# Reading a minibinder interface on an Asgard esterase

The surface this binder covers is made of short helical stretches and loops, with a tryptophan in one patch, a phenylalanine beside charged residues in another, and an aspartate and a leucine in a third. It belongs to an SGNH hydrolase-type esterase domain-containing protein from the Asgard group, and the sequence shown may be just one domain of it. All structures and binding outcomes here are computed predictions, not measurements.

Target sequence: MKDTSCFARRRRSTRRSRLLNPDEGTAVTILGFGDSLTAGTPGYDPGYGGDERFQYGFWLLESSKSEGHCCISFVNQGVPGELAQYMHGRLERLLQQNRYDAVIILGGSNDIGWGYPVQAIFKTLTNLWSLASDSGARVVACTVPPIGSVFPDIQMKQGELNSLILKAPKSIKGLIVVDLFSVLADSDNLLLPTFDSGDGLHLSIQGYRKMGETTWKGISRLFV

Starting binder, 64 residues: MTEEEKEELKERFAKSLKSLIEEEGIPPEEYKEAFKEYAKLIVAMGFPEIEEIYSFEDFLEWLK

Computed backbone of the complex, before any changes:
Amino acid sequence: MKDTSCFARRRRSTRRSRLLNPDEGTAVTILGFGDSLTAGTPGYDPGYGGDERFQYGFWLLESSKSEGHCCISFVNQGVPGELAQYMHGRLERLLQQNRYDAVIILGGSNDIGWGYPVQAIFKTLTNLWSLASDSGARVVACTVPPIGSVFPDIQMKQGELNSLILKAPKSIKGLIVVDLFSVLADSDNLLLPTFDSGDGLHLSIQGYRKMGETTWKGISRLFV
Amino acid sequence: MTEEEKEELKERFAKSLKSLIEEEGIPPEEYKEAFKEYAKLIVAMGFPEIEEIYSFEDFLEWLK
């Protein structure tokens, strides 16, 4: 049983592999940073609410509670439609305003949909990861999920970007990668219909649940 | 949406669709279906205006 004593949590800026130790007196705060897939489109938006089950963060917290973690909070900072290339300033402002113990970054889906070069998207993601790491947070990178319509060029770019993301921990110490693509895709690398909200891009409640459970599984090793 | 923003959206849509067509080797007889499918994706990405302000005929003219 964990100690029920409470004390002020202090910011730690330099340890990229530090374990997170939530207990009844000390909360761990996770920032969910991204676009519509973080926000919860179409069923939820952080600005005006909705059905909370459309948030992967909701299911991440449900999973953590089921494994005995009662002192984790999740901050949804998804912005529908946002390109990764515009995320840097917004993340910088969020990190100046608050401290986070972990930052989960899911971006680049909209950039790929517009056909932006994979290397430019990946460079942007590495800059976001550095920014979060420099703030003292543990950094979690997500692969971009599949889409439900056949676009061979988009599928190729998803594969290229995701390969770079999956390999990034080899050169970026302490980076955790969560592979969302593999748990949401069918054998043709398309979004499984059960996870599709109906527009071939955004997820059903079942899809957001799968995202949240997968994300918790991937980051649970950060917690004692 | 301003008229400038509409023009930027159209240009961005046309350029990205042209690039997709070229990379996949989509033949001209399939351009209309490619346009329709890509427009659906762009609508889902948060730009429903594209279907109101830009037609397949506009895209064909832009390609000339």

In the starting model, target Trp114 is surrounded by binder Leu9, Arg12 and Ser16 from helix 1, Ile42 and Met45 from helix 2, and Phe47 from a loop. Target Phe151 meets binder Leu20, Tyr38 and Leu41. Every edit is to the binder, and each mutant is made from and compared with the incumbent, the best design so far.

## Helix 4

W62F leaves predicted binding essentially unchanged. Neither the tryptophan nor the smaller phenylalanine keeps steady contact with the target from helix 4, so the swap probably matters little to the interface. The starting design remains the incumbent.

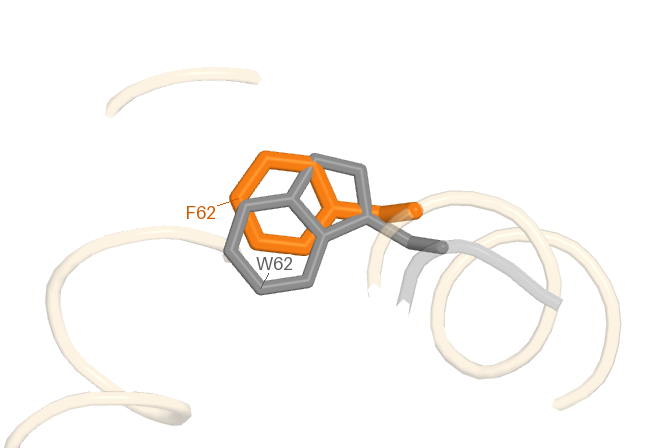
W62F, with no target residue near enough to draw; close-ups show the old side chain in gray, the new one in orange and target residues in blue. Here and below, any dashes link polar atoms that lie close in one sampled model; the description keeps to bonds found in a majority of the models.

## The faces against target Trp114 and Phe151

E24R+I42L is strongly disfavored by the calculation. In the incumbent, Glu24 of helix 1 rests against target Pro152 and Asp153 and hydrogen-bonds to the Asp153 backbone, while binder Ile42 touches target Trp114. The mutant cannot be placed reliably on the target. Arginine lacks glutamate's hydrogen-bond-accepting carboxylate, but this pair alone cannot show which edit is responsible.

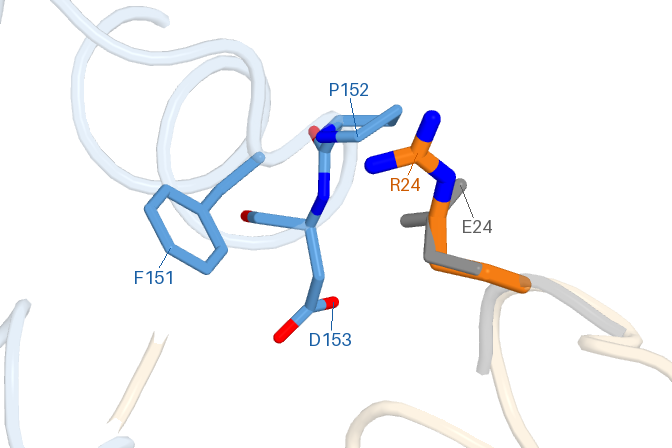
E24R laid onto the incumbent's pose, beside target Phe151, Pro152 and Asp153.

With R12H+E24K, predicted binding falls sharply. These helix 1 edits reach both aromatic patches, and no dependable complex emerges. Histidine is shorter than the arginine lying against target Trp114, and lysine cannot accept a hydrogen bond from the target backbone. Either change could account for the loss.

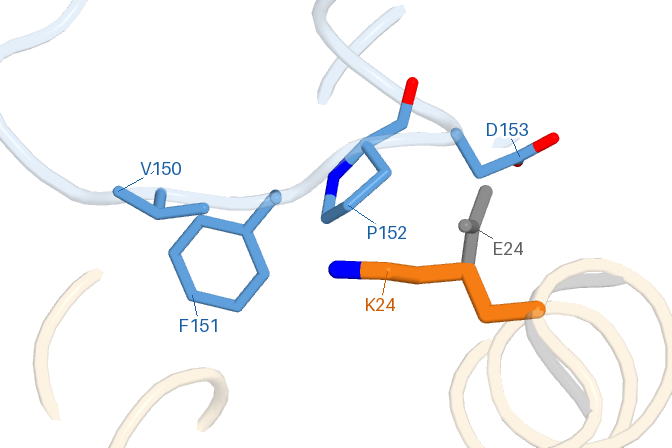
E24K laid onto the incumbent's pose, near target Val150, Phe151, Pro152 and Asp153.

R12M on its own greatly reduces predicted binding. Methionine offers a long, flexible chain for target Trp114, yet the binder's placement becomes uncertain. Arginine's flat, positive guanidinium group often pairs well with an indole ring, which suggests that this contact is more than hydrophobic.

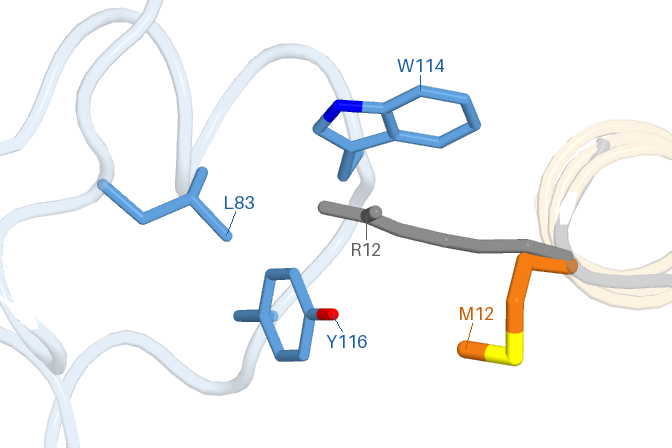
R12M laid onto the incumbent's pose, with target Leu83, Trp114 and Tyr116.

The calculation also heavily disfavors F47L. The binder's loop phenylalanine sits against target Trp114, and with leucine the model finds no convincing arrangement. Both residues are hydrophobic, so the flat ring may be what counts.

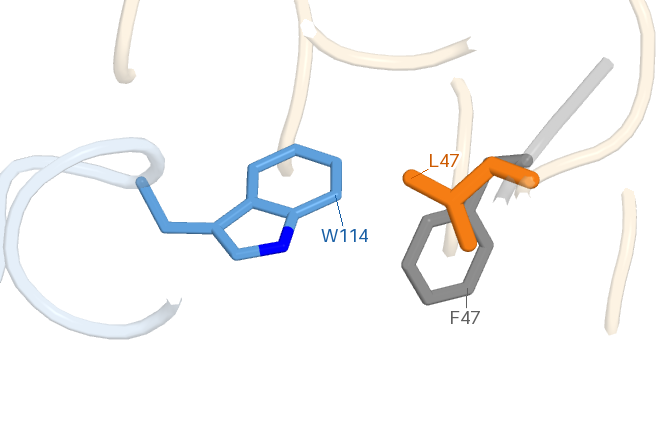
F47L laid onto the incumbent's pose, next to target Trp114.

I42L alone reduces predicted binding by a wide margin. Leucine only moves the branch point of this helix 2 side chain, yet the complex is no longer well defined. The fit against target Trp114 seems to depend on shape. This edit could also explain the E24R+I42L result without any contribution from arginine.

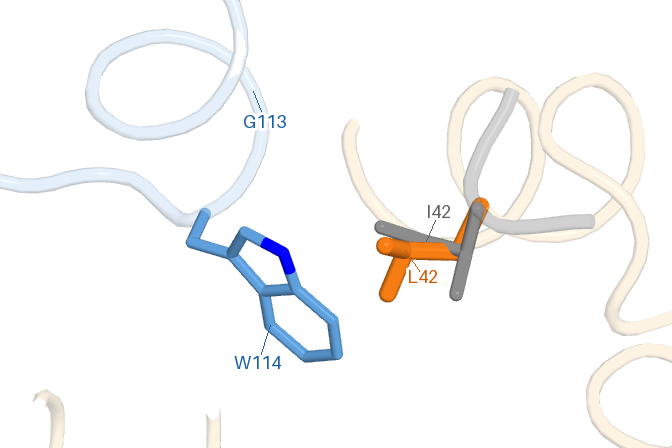
I42L beside target Gly113 and Trp114.

R12F+Y38E is strongly disfavored in the prediction. On helix 2, binder Tyr38 hydrogen-bonds to the backbone of target Gly113 and leans on target Phe151, linking the two patches. Glutamate has neither its ring nor its hydroxyl. With the arginine at target Trp114 also gone and no reliable structure to inspect, the effects cannot be separated.

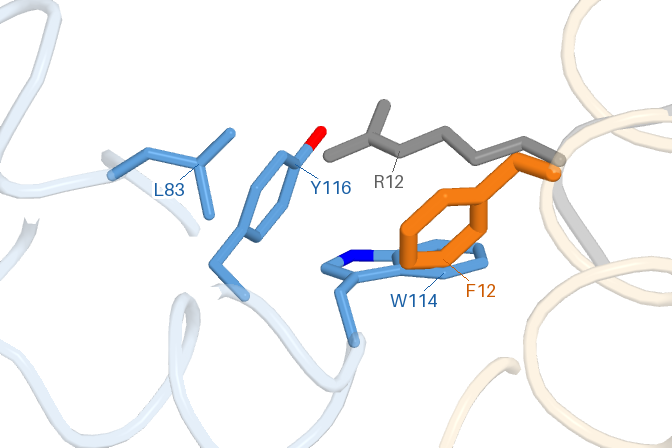
R12F laid onto the incumbent's pose, near target Leu83, Trp114 and Tyr116.

For R12K+I42S, predicted binding is much reduced. Both original side chains touch target Trp114, and the mutant has no trustworthy placement. Lysine keeps the charge without the flat head group, while serine gives up most of isoleucine's nonpolar surface. Whether lysine alone would serve remains open.

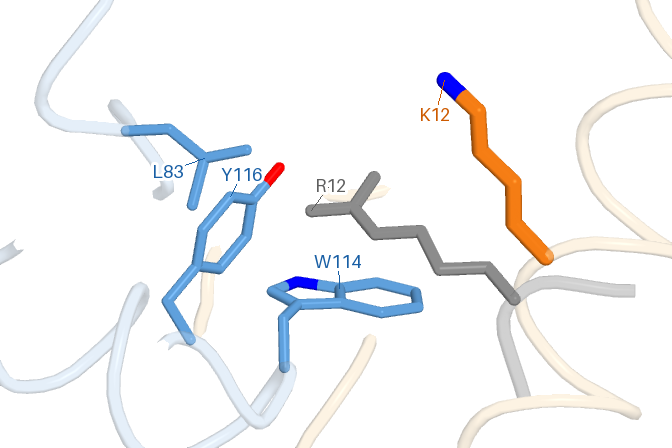
R12K with target Leu83, Trp114 and Tyr116.

R12Y+A44G brings a large drop in predicted binding. Tyrosine replaces the cation beside target Trp114, and glycine removes the helix 2 methyl group that meets target Asp199 and Leu201. Glycine also tends to loosen helices, so either edit might explain why the binder's position becomes unclear.

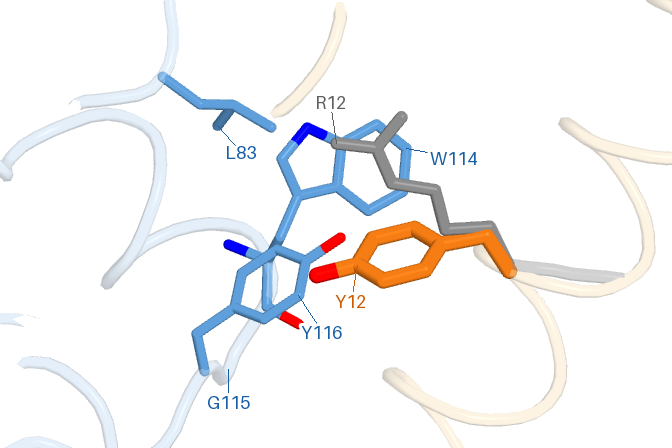
R12Y laid onto the incumbent's pose, among target Leu83, Trp114, Gly115 and Tyr116.

E37F is heavily disfavored by the calculation. Glu37 on binder helix 2 only grazes target Phe151, and a ring there might seem a natural partner, but no credible complex results. So slight a starting contact does not explain so large a loss.

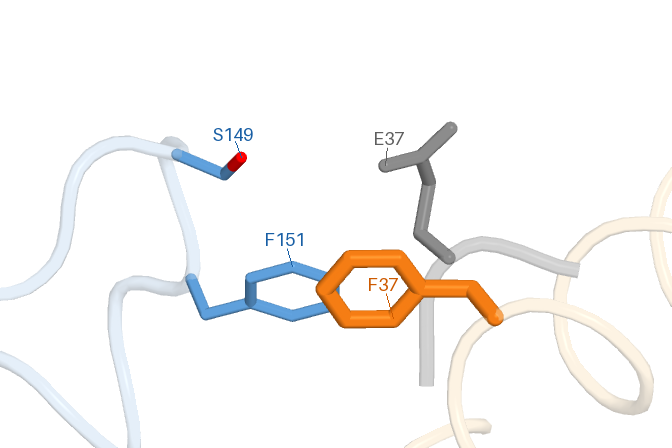
E37F near target Ser149 and Phe151.

Predicted binding drops steeply for I42T+F47K. Two hydrophobic neighbors of target Trp114 become polar, one of them charged, and the model cannot settle the binder on the target. Threonine preserves isoleucine's branching, so the likely cost of the pair is lost nonpolar cover for the indole.

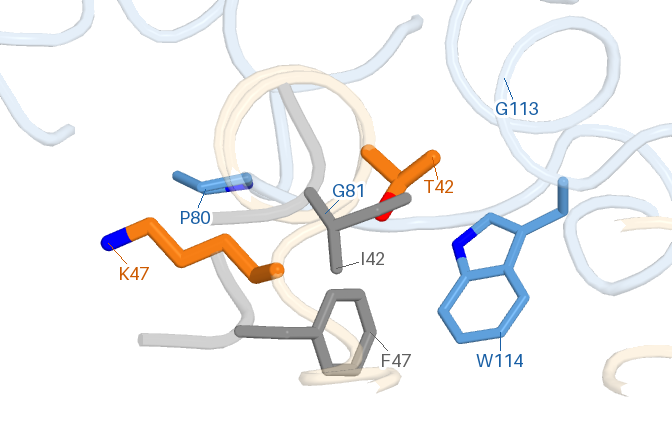
I42T+F47K with target Pro80, Gly81, Gly113 and Trp114.

R12F, now without a partner edit, is strongly disfavored by the calculation. Even with binder Tyr38 intact, the docking is unreliable. An aromatic ring apparently cannot stand in for arginine against target Trp114.

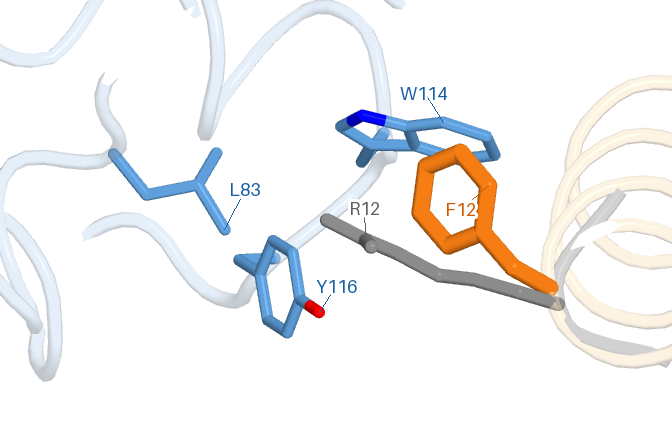
R12F laid onto the incumbent's pose, beside target Leu83, Trp114 and Tyr116.

R12P likewise cuts predicted binding severely. Proline removes the long side chain that lies on target Trp114, and no clear binding mode remains. Lacking a backbone NH, it may also distort helix 1.

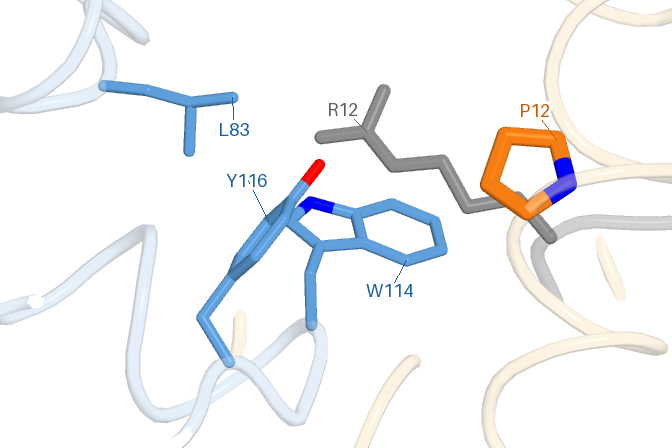
R12P near target Leu83, Trp114 and Tyr116.

With Y38F+A44V, predicted binding is greatly reduced. Binder Phe38 has no hydroxyl for the hydrogen bond to target Gly113, and it now touches target Trp114 instead of Phe151. Binder Val44 still meets target Asp199 and Leu201. Elsewhere, binder Glu23 and Glu24 stop packing against target Asp153, and binder Leu41 leaves target Phe151. The binder seems to shift away from that patch, through the missing hydroxyl, the bulkier valine or both.

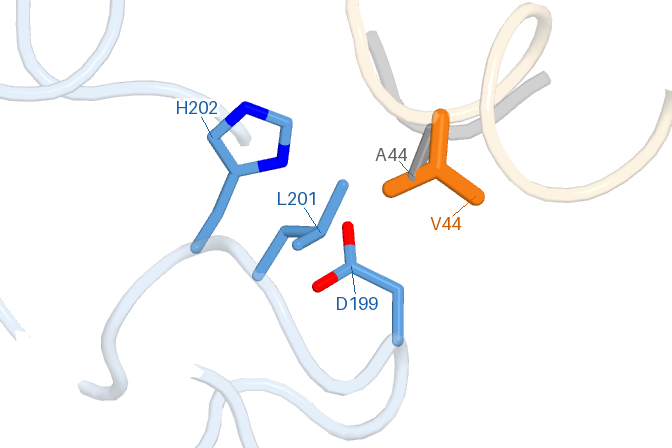
A44V beside target Asp199, Leu201 and His202.

## The end of helix 1 and target Asp153

The calculation strongly disfavors E24I. Isoleucine could in principle rest on target Pro152, but its side chain cannot hydrogen-bond to the backbone of target Asp153, and the complex becomes uncertain. The arginine and lysine tried here also lack an acceptor, which fits the idea that this bond anchors helix 1. The incumbent is still the starting design.

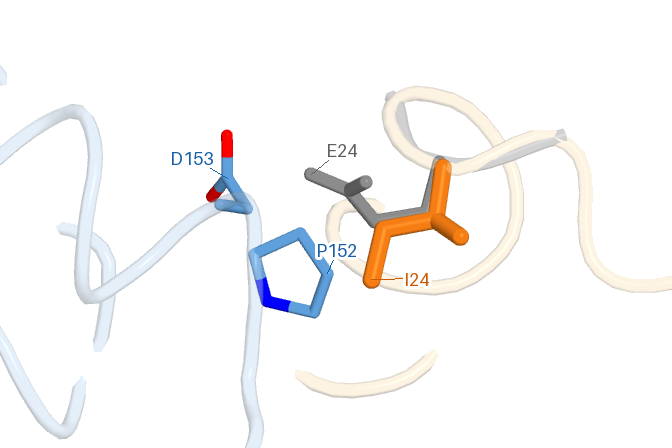
E24I laid onto the incumbent's pose, with target Pro152 and Asp153.

E23K improves predicted binding and becomes the incumbent. Glu23 on binder helix 1 touches target Asp153, putting two negative charges together. Lysine keeps the contact with the opposite charge, although it lies near the positive Lys157 of the target. Relief at Asp153 plausibly outweighs that new repulsion.

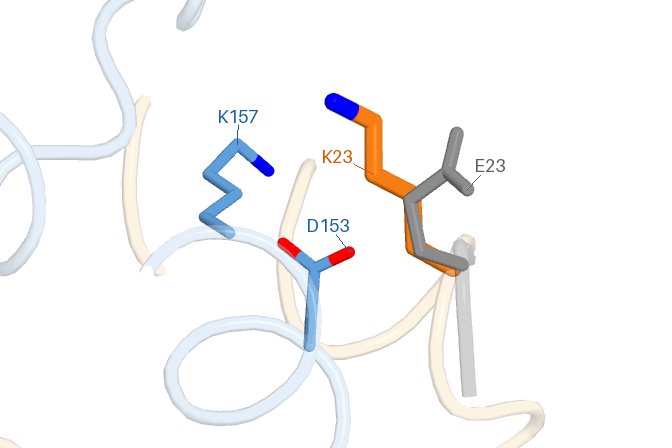
E23K with target Asp153 and Lys157.

## The loop after helix 2, and helix 3

F47H+E51L, added on top of E23K, is favored by the calculation, and both edits are carried forward. Binder His47 lies against target Trp114 as phenylalanine does, consistent with a preference for a flat ring over leucine or lysine. Position 51 on binder helix 3 has no steady target contact as either glutamate or leucine, so any effect there is probably indirect. Neither edit is tested alone, so the gain belongs to the pair.

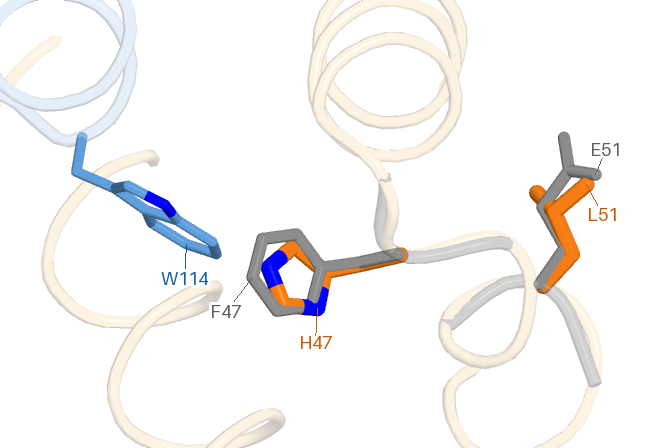
F47H+E51L, with target Trp114.

## The whole interface

The best design overall is the starting binder with E23K+F47H+E51L, and its interface is predicted with confidence. In this model, binder Glu24 and Glu37 also rest against target Phe151.

Final sequence: MTEEEKEELKERFAKSLKSLIEKEGIPPEEYKEAFKEYAKLIVAMGHPEILEIYSFEDFLEWLK

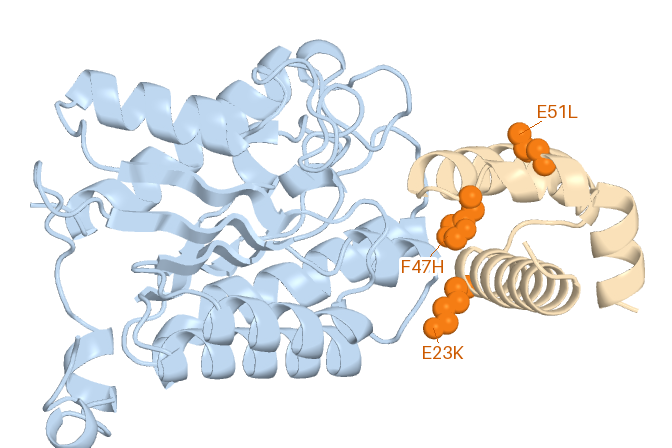
The final complex, with the target in pale blue, the binder in pale orange and the side chains changed by E23K+F47H+E51L as orange spheres.

The predictions favor a closely fitted cradle for target Trp114: arginine at binder position 12, isoleucine at 42 and a flat ring at 47, either phenylalanine or, alongside Leu51, histidine. Binder Leu9, Ser16 and Met45 complete the cradle, and Leu20 and Leu41 cover target Phe151, though none of these is varied.

Around target Phe151 and Asp153, the favored binder has lysine at 23, a hydrogen-bonding glutamate at 24 and glutamate at 37. It also keeps Tyr38 reaching to the backbone of target Gly113 and a small Ala44 against target Asp199 and Leu201, both supported only by paired edits.

The predictions argue against replacing binder Arg12, putting leucine at 42 or 47, or trading the glutamates at 24 and 37 for bulky hydrophobic residues. On this surface, they appear to reward shape and well-placed polar groups more than added hydrophobicity.